Researcher: The target is an EthD domain-containing protein from Coleophoma, possibly a single domain of it: MGVQMVVTIWRKDGMSREEFIDYWTKIHAPKLMNSVPALKKYVTKYTQHPLKSVETTSSEEPDGVAVFTADSKEDLDMVFQSKEFFEHVAPDNENYVKEMKTIILSDDEMVTVYERDPK

The starting minibinder is: SLVLIVWLYIRGELIAEPRPRVSSETGFISVTYASERSRERLREEAPEVFELVEKAQEVRTRAEVYKAMGVVGEAMNELGLSMLMNAREVDDND

Modeller: All structures and binding effects here are computed predictions, not laboratory measurements.

Researcher: Round 1 changes the binder's Arg62 to Ile, Gly70 to Ala and Asn77 to Glu. Does that enhance predicted binding?

Modeller: No, it sharply reduces it, and no reliable pose emerges. All three sit in the binder's third helix. Arg62 forms a salt bridge with target Glu94, which isoleucine cannot make. Asn77 hydrogen-bonds to target Gln81 and the backbone of target Asp77, whose charge might repel a glutamate. The starting design remains the baseline.

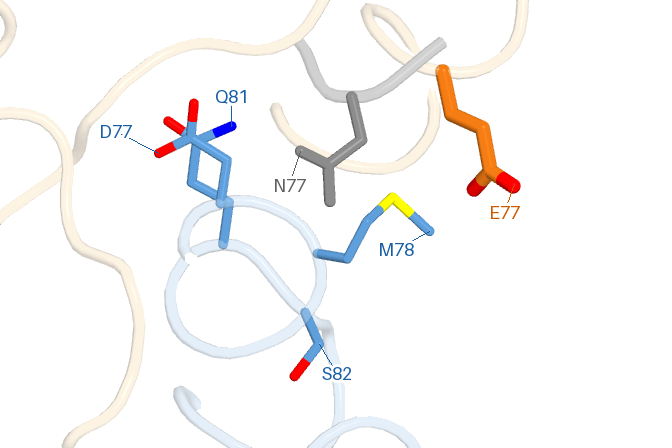
Asn77 to Glu is overlaid on the baseline pose by target Asp77, Met78 and Gln81, with the old side chain gray, the new orange and the target blue. Dashes in these pictures mark polar contacts in a single prediction; the text counts only contacts that most of the models share.

Researcher: Round 2 changes Val22 to Ile, Leu84 to Ile and Asn86 to Asp. Do these make a better binder in the model?

Modeller: Yes, a much better one, and all three carry forward as the baseline. The pose shifts. In the binder's third strand, position 84 leaves target Met5 to pack against target Thr102 and Ile104. Where Asn86 had no steady contact, Asp86 rests against target Lys101 and hydrogen-bonds to the target's Thr102 backbone. Isoleucine suits strands and aspartate complements lysine, so either may help. Binder loop position 22 stays out of contact.

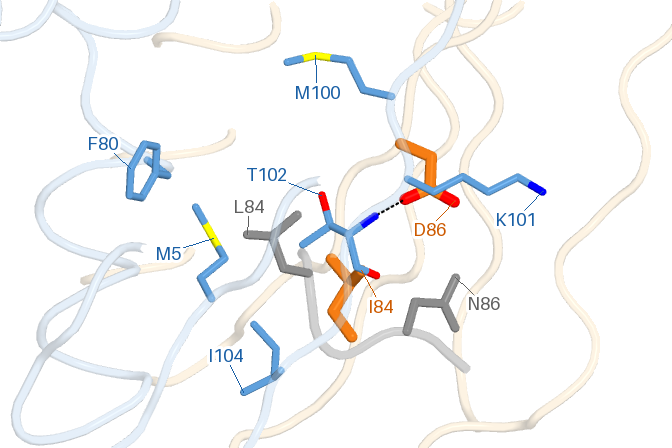
Leu84 to Ile and Asn86 to Asp are shown with target Met5, Lys101, Thr102 and Ile104.

Researcher: Briefly, round 3: Leu2 to Trp, Tyr66 to Arg, Ala87 to Leu, and predicted binding?

Modeller: They impair it greatly. Leu2, in the binder's first strand, lies against target Asn93, Glu94 and Val97, while tryptophan touches only Glu94. Replacing the binder's helical Tyr66 loses packing with target Ala90 and a hydrogen bond to target Glu94. Binder Leu87 reaches target Asn93 and Val97, so the larger side chains may compete for space.

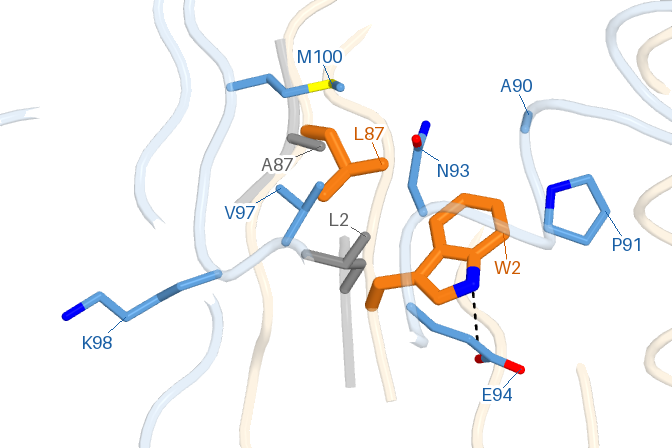
Leu2 to Trp and Ala87 to Leu are shown with target Asn93, Glu94, Val97 and Met100.

Researcher: True or false: round 4, with Met76 to Gln, Ser82 to Ile and Ala87 to Ile, is predicted to outperform the baseline.

Modeller: False, it is expected to underperform badly, with no dependable pose. Binder Met76 only grazes target Gln81, but Ser82, in the third strand, hydrogen-bonds to target Lys73 and Asp77. Isoleucine has no hydroxyl for that job, and at binder position 87 it adds bulk beside target Met100.

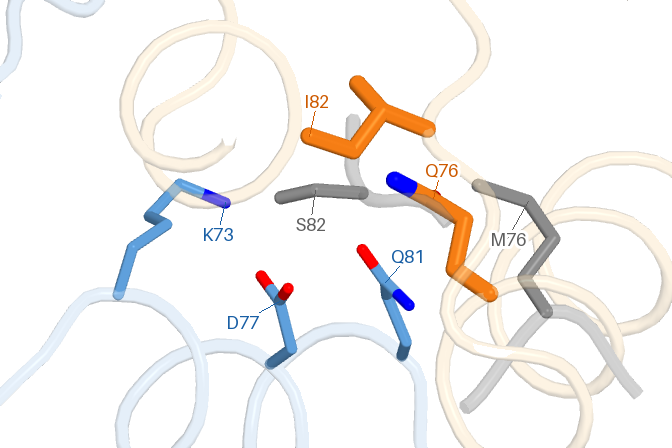
Ser82 to Ile and Met76 to Gln are overlaid on the baseline pose by target Lys73, Asp77 and Gln81.

Researcher: Round 5 changes Gly70 to Ala and Met83 to Leu. Does this variant enhance modelled binding?

Modeller: No, it reduces it substantially. Binder Ala70 gains packing with target Lys83, but Leu83, in the third strand, loses methionine's packing against target Gln81 and Phe86 and its backbone hydrogen bond to target Lys73. The shorter, branched leucine may lack the reach, or the added methyl at 70 may push the surfaces apart.

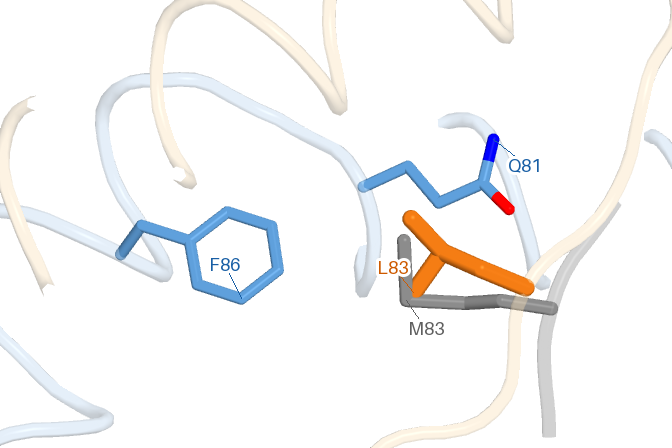
Met83 to Leu is shown with target Gln81 and Phe86.

Researcher: Do round 6's Arg11 to Tyr and Leu81 to Glu improve the binder in the predictions?

Modeller: No, it is far worse and cannot be placed with confidence. Tyrosine cannot reproduce the salt bridge from the binder's loop residue Arg11 to target Asp77. Binder Leu81 bonds to target Gln81 through its backbone, which glutamate could also do, so the contacts don't show what that change costs.

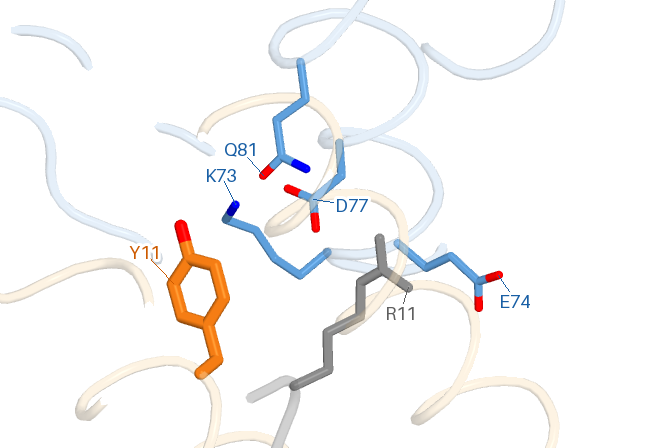
Arg11 to Tyr is overlaid on the baseline pose by target Lys73, Glu74 and Asp77.

Researcher: Briefly, round 7: Glu74 to Asp, Met83 to Gly, Ala87 to Gly, and computed binding?

Modeller: They impair it severely, leaving the pose uncertain. Glu74, in the binder's third helix, hydrogen-bonds to the backbone of target Lys83, and aspartate may fall short. The glycines remove side chains that pack against target Phe86 and Met100, and probably loosen the binder's third strand.

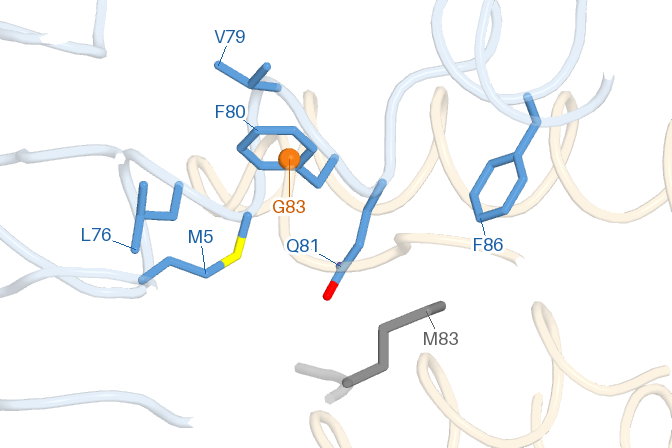
Met83 to Gly is overlaid on the baseline pose by target Phe80, Gln81 and Phe86.

Researcher: True or false: round 8, with Arg19 to Tyr, Arg62 to Phe and Glu74 to Lys, would beat the baseline in the model.

Modeller: False, it would fall far behind, without a trustworthy pose. The aromatics replace the binder's loop Arg19, which hydrogen-bonds to the target's Thr102 backbone, and Arg62, the partner of target Glu94. Lysine at 74 would remove a like-charge pairing with target Glu84, but might be repelled by target Lys83.

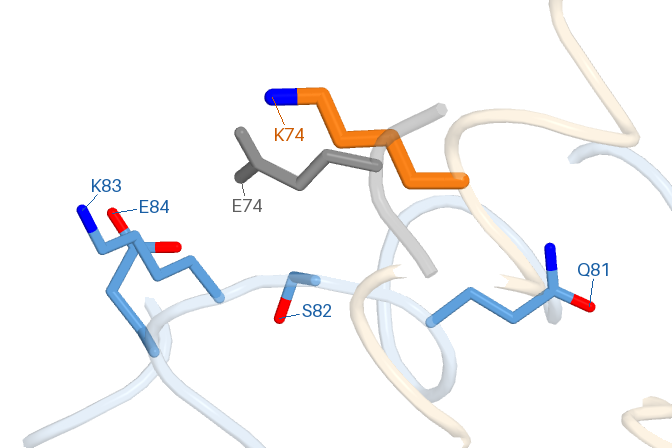
Glu74 to Lys is overlaid on the baseline pose by target Gln81, Lys83 and Glu84.

Researcher: Round 9 changes Asn77 to Met, Asp86 to Glu and Ala87 to Val. Is predicted binding enhanced?

Modeller: No, it drops steeply. Binder Glu86 and Val87 keep their predecessors' contacts. Binder Met77 packs against target Met78 but gives up the hydrogen bonds to target Asp77 and Gln81. That lost polar pairing is a plausible cause, though binder Ile84 and Arg88 also slip away from target Ile104 and Glu99.

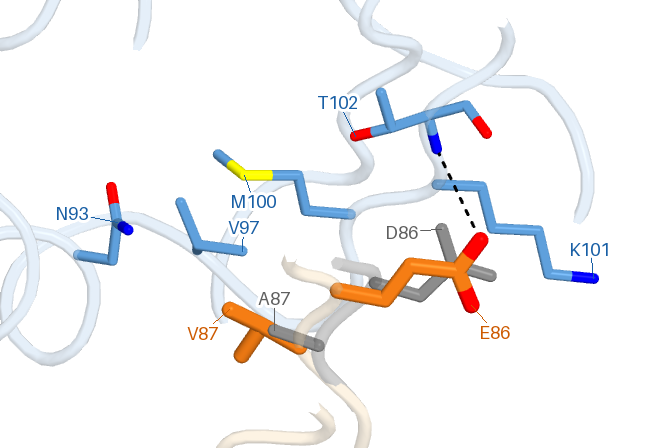
Ala87 to Val and Asp86 to Glu are shown with target Met100, Lys101 and Thr102.

Researcher: Do round 10's Met69 to Tyr, Ser82 to Gln and Met83 to Asp give a better predicted binder?

Modeller: No, a far worse one, with no settled pose. The binder's helical Met69 and strand Met83 both lie against target Phe86. Tyrosine may crowd that ring, and aspartate puts charge beside it. Glutamine may be too long to copy binder Ser82's hydrogen bonds.

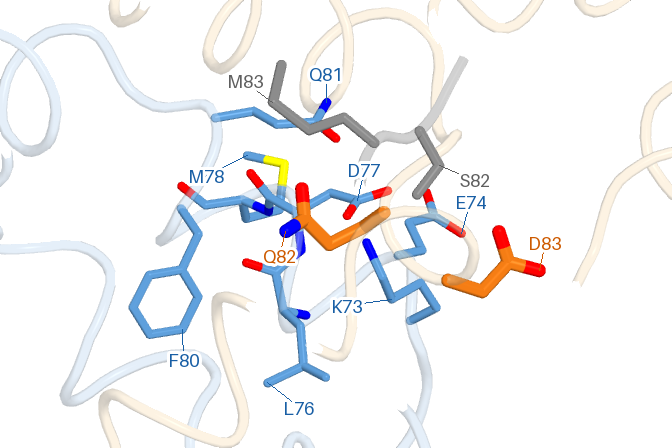
Met83 to Asp and Ser82 to Gln are overlaid on the baseline pose by target Lys73, Asp77 and Gln81.

Researcher: Briefly, round 11: Arg62 to His, Leu81 to Met, and modelled binding?

Modeller: They impair it heavily, and the docking is unresolved. Histidine is shorter than arginine and mostly neutral, so it is probably a poor partner for target Glu94. Methionine could keep binder Leu81's backbone bond, though that change isn't cleared of blame.

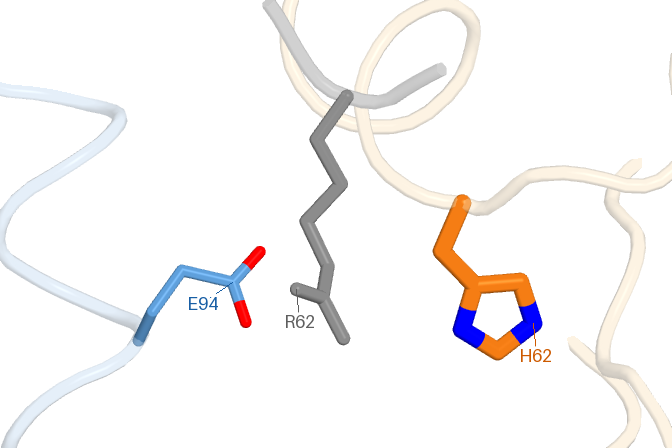
Arg62 to His is overlaid on the baseline pose by target Glu94.

Researcher: True or false: round 12, with Glu74 to Gln and Met85 to Lys, is expected to outperform the baseline.

Modeller: False, it is expected to trail by a wide margin, and the pose shifts. Binder Gln74 keeps its backbone bond with target Gln81 but loses contact with target Ser82 and Lys83. In the third strand, Lys85 loses methionine's packing against target Phe86 and its backbone bond to target Thr102. A charge probably suits that hydrophobic spot poorly.

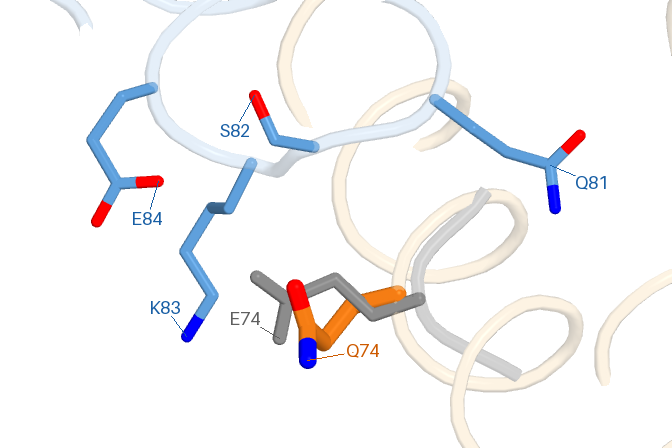
Glu74 to Gln is shown with target Gln81, Ser82, Lys83 and Glu84.

Researcher: Round 13 changes Leu14 to Glu and Asp94 to Gln. Does the variant enhance computed binding?

Modeller: Yes, it enhances it, and both changes enter the baseline. They sit in binder loops with no steady target contact before or after, and binder Ala87 even loses its packing against target Met100. The contacts don't explain the gain.

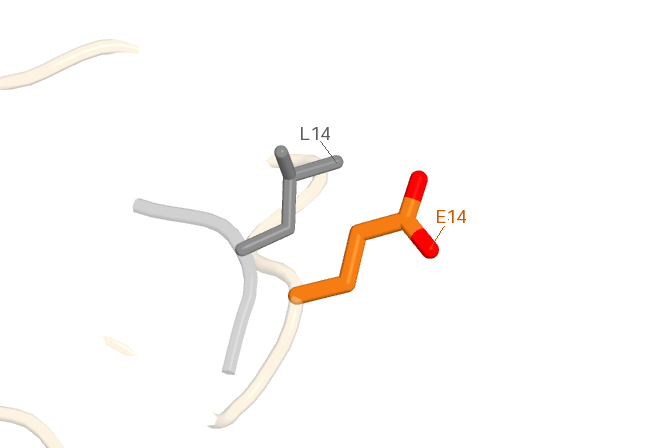
Leu14 to Glu is shown, with no target residue close enough to draw.

Researcher: Do round 14's Arg11 to Ala and Ser82 to Ala make a better binder in the model?

Modeller: No, a much worse one. Binder Ala11 loses the salt bridge to target Asp77, and Ala82 only brushes target Lys73 and Asp77, where serine made hydrogen bonds. Stripping these polar partners together probably outweighs the packing gained elsewhere.

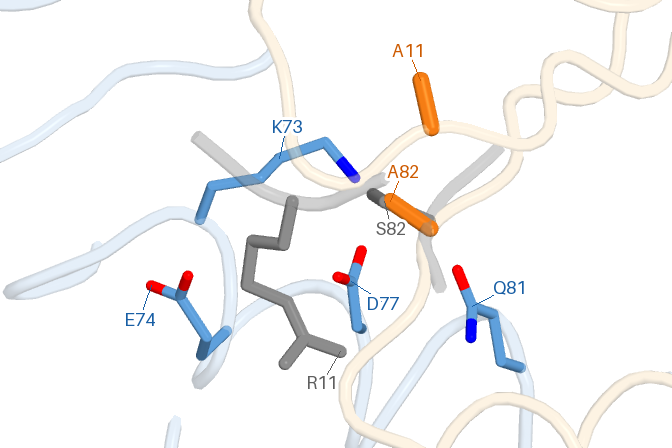
Ser82 to Ala and Arg11 to Ala are shown with target Lys73, Glu74 and Asp77.

Researcher: Briefly, round 15: Gly70 to Asn, Asp86 to Leu, and predicted binding?

Modeller: They impair it drastically, and no pose is convincing. Binder Gly70 lies close to target Lys83 and Phe86, perhaps leaving little room for a side chain. Leucine at 86 can neither complement target Lys101 nor offer a side-chain hydrogen bond to target Thr102.

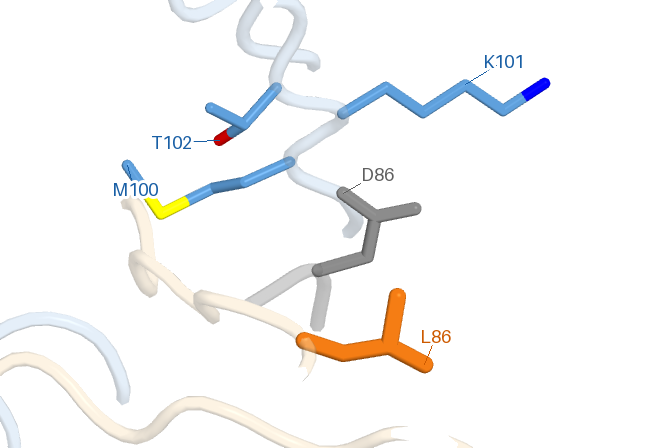
Asp86 to Leu is overlaid on the baseline pose by target Lys101 and Thr102.

Researcher: True or false: round 16, with Ile22 to Val, Met83 to Glu and Gln94 to Asp, would outperform the baseline in predicted binding.

Modeller: False, it would do far worse. The pose shifts, and binder Glu83 still touches target Gln81 but loses target Phe86 and Lys73, suggesting that charge cannot replace methionine here. The two loop changes make no steady contact, but they undo parts of earlier gains and may matter too.

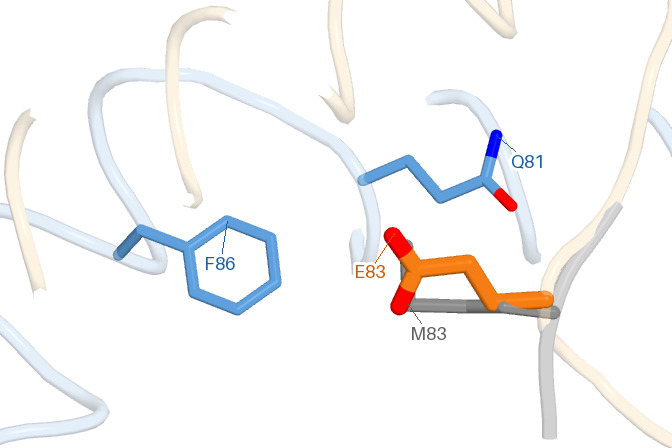
Met83 to Glu is shown with target Gln81 and Phe86.

Researcher: Round 17 changes Asn77 to Lys, Met83 to Leu and Glu89 to Phe. Does that enhance modelled binding?

Modeller: No, it greatly reduces it, and the placement is unreliable. Glu89, in the binder's third strand, forms a salt bridge with target Lys12 that phenylalanine cannot. Lysine may be too long for binder Asn77's hydrogen bonds, and Leu83 already lost target Phe86 in round 5.

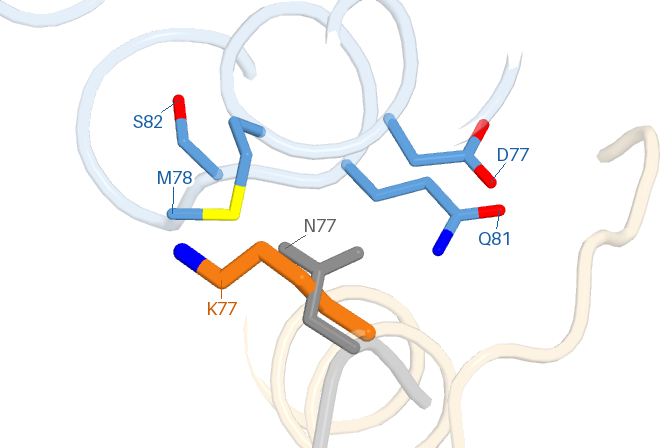
Asn77 to Lys is shown with target Asp77, Met78 and Gln81.

Researcher: Do round 18's Arg19 to Phe, Met69 to Glu and Arg88 to Lys yield a better computed binder?

Modeller: No, a far poorer one, lacking a credible pose. Phenylalanine cannot make binder Arg19's hydrogen bond to target Thr102, and Glu69 would bring charge against target Phe86. Lysine keeps the charge of binder Arg88 beside target Glu99, so it looks the mildest change.

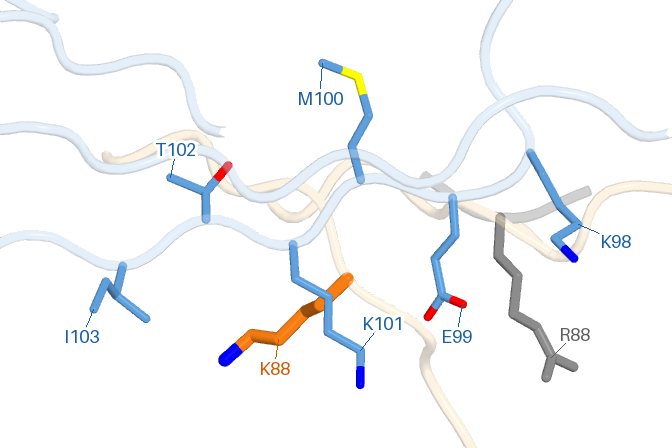
Arg88 to Lys is overlaid on the baseline pose by target Lys98, Glu99 and Lys101.

Researcher: Briefly, round 19: Arg11 to Thr, Ile84 to Arg, and predicted binding?

Modeller: No appreciable effect, so the baseline stays. Binder Thr11 loses the salt bridge to target Asp77, while Arg84 trades packing against target Thr102 and Ile104 for a hydrogen bond to the Thr102 backbone. The effects may offset, but Arg11 appears dispensable here, which tentatively points to Ser82 in round 14.

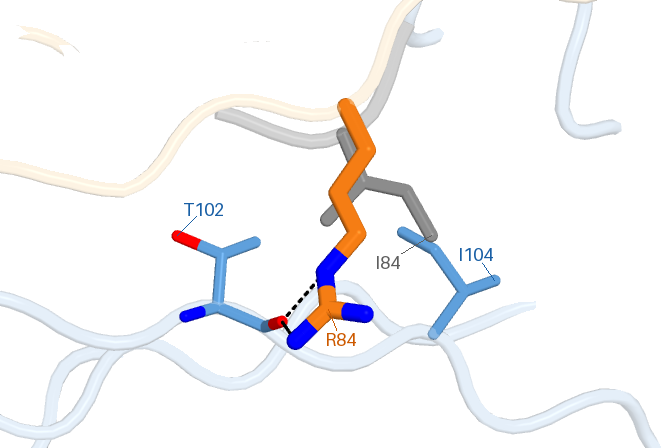
Ile84 to Arg is shown with target Thr102 and Ile104.

Researcher: Which design is best overall?

Modeller: The round 13 design, predicted to bind far better than the start. It carries Leu14 to Glu, Val22 to Ile, Leu84 to Ile, Asn86 to Asp and Asp94 to Gln: SLVLIVWLYIRGEEIAEPRPRISSETGFISVTYASERSRERLREEAPEVFELVEKAQEVRTRAEVYKAMGVVGEAMNELGLSMIMDAREVDDNQ

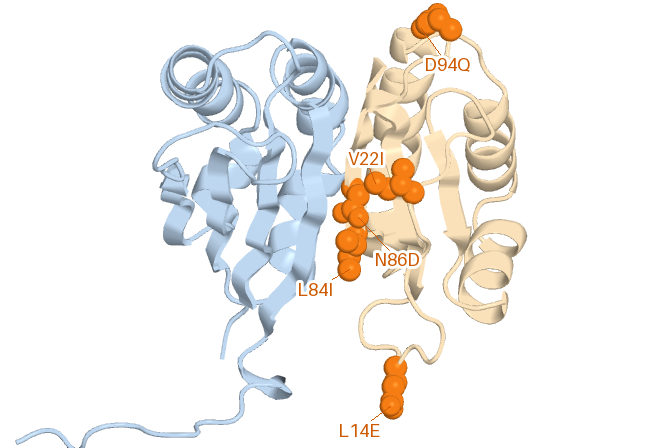
The final complex shows the target pale blue, the binder pale orange and the changed side chains as orange spheres.

Researcher: What does this target want from a binder?

Modeller: The predictions favor a strand that pairs backbones with target Lys98, Met100 and Thr102, beside a helix that meets the target's helices. On the binder, they favor methionines at 69, 83 and 85 against target Phe86, and Leu2 and Tyr66 along target residues 90 to 97. They also favor compact polar groups at binder positions 77 and 82 for target Asp77, Gln81 and Lys73, and Glu74 beside target Lys83. Charge is matched by binder Arg62 at target Glu94, Asp86 at target Lys101 and Glu89 at target Lys12. Binder positions 11 and 84 look more flexible.

The predictions disfavor charge against target Phe86, bulk at binder positions 70 and 87, and removing the short polar side chains. Every round combines changes, so each single-position preference remains an inference.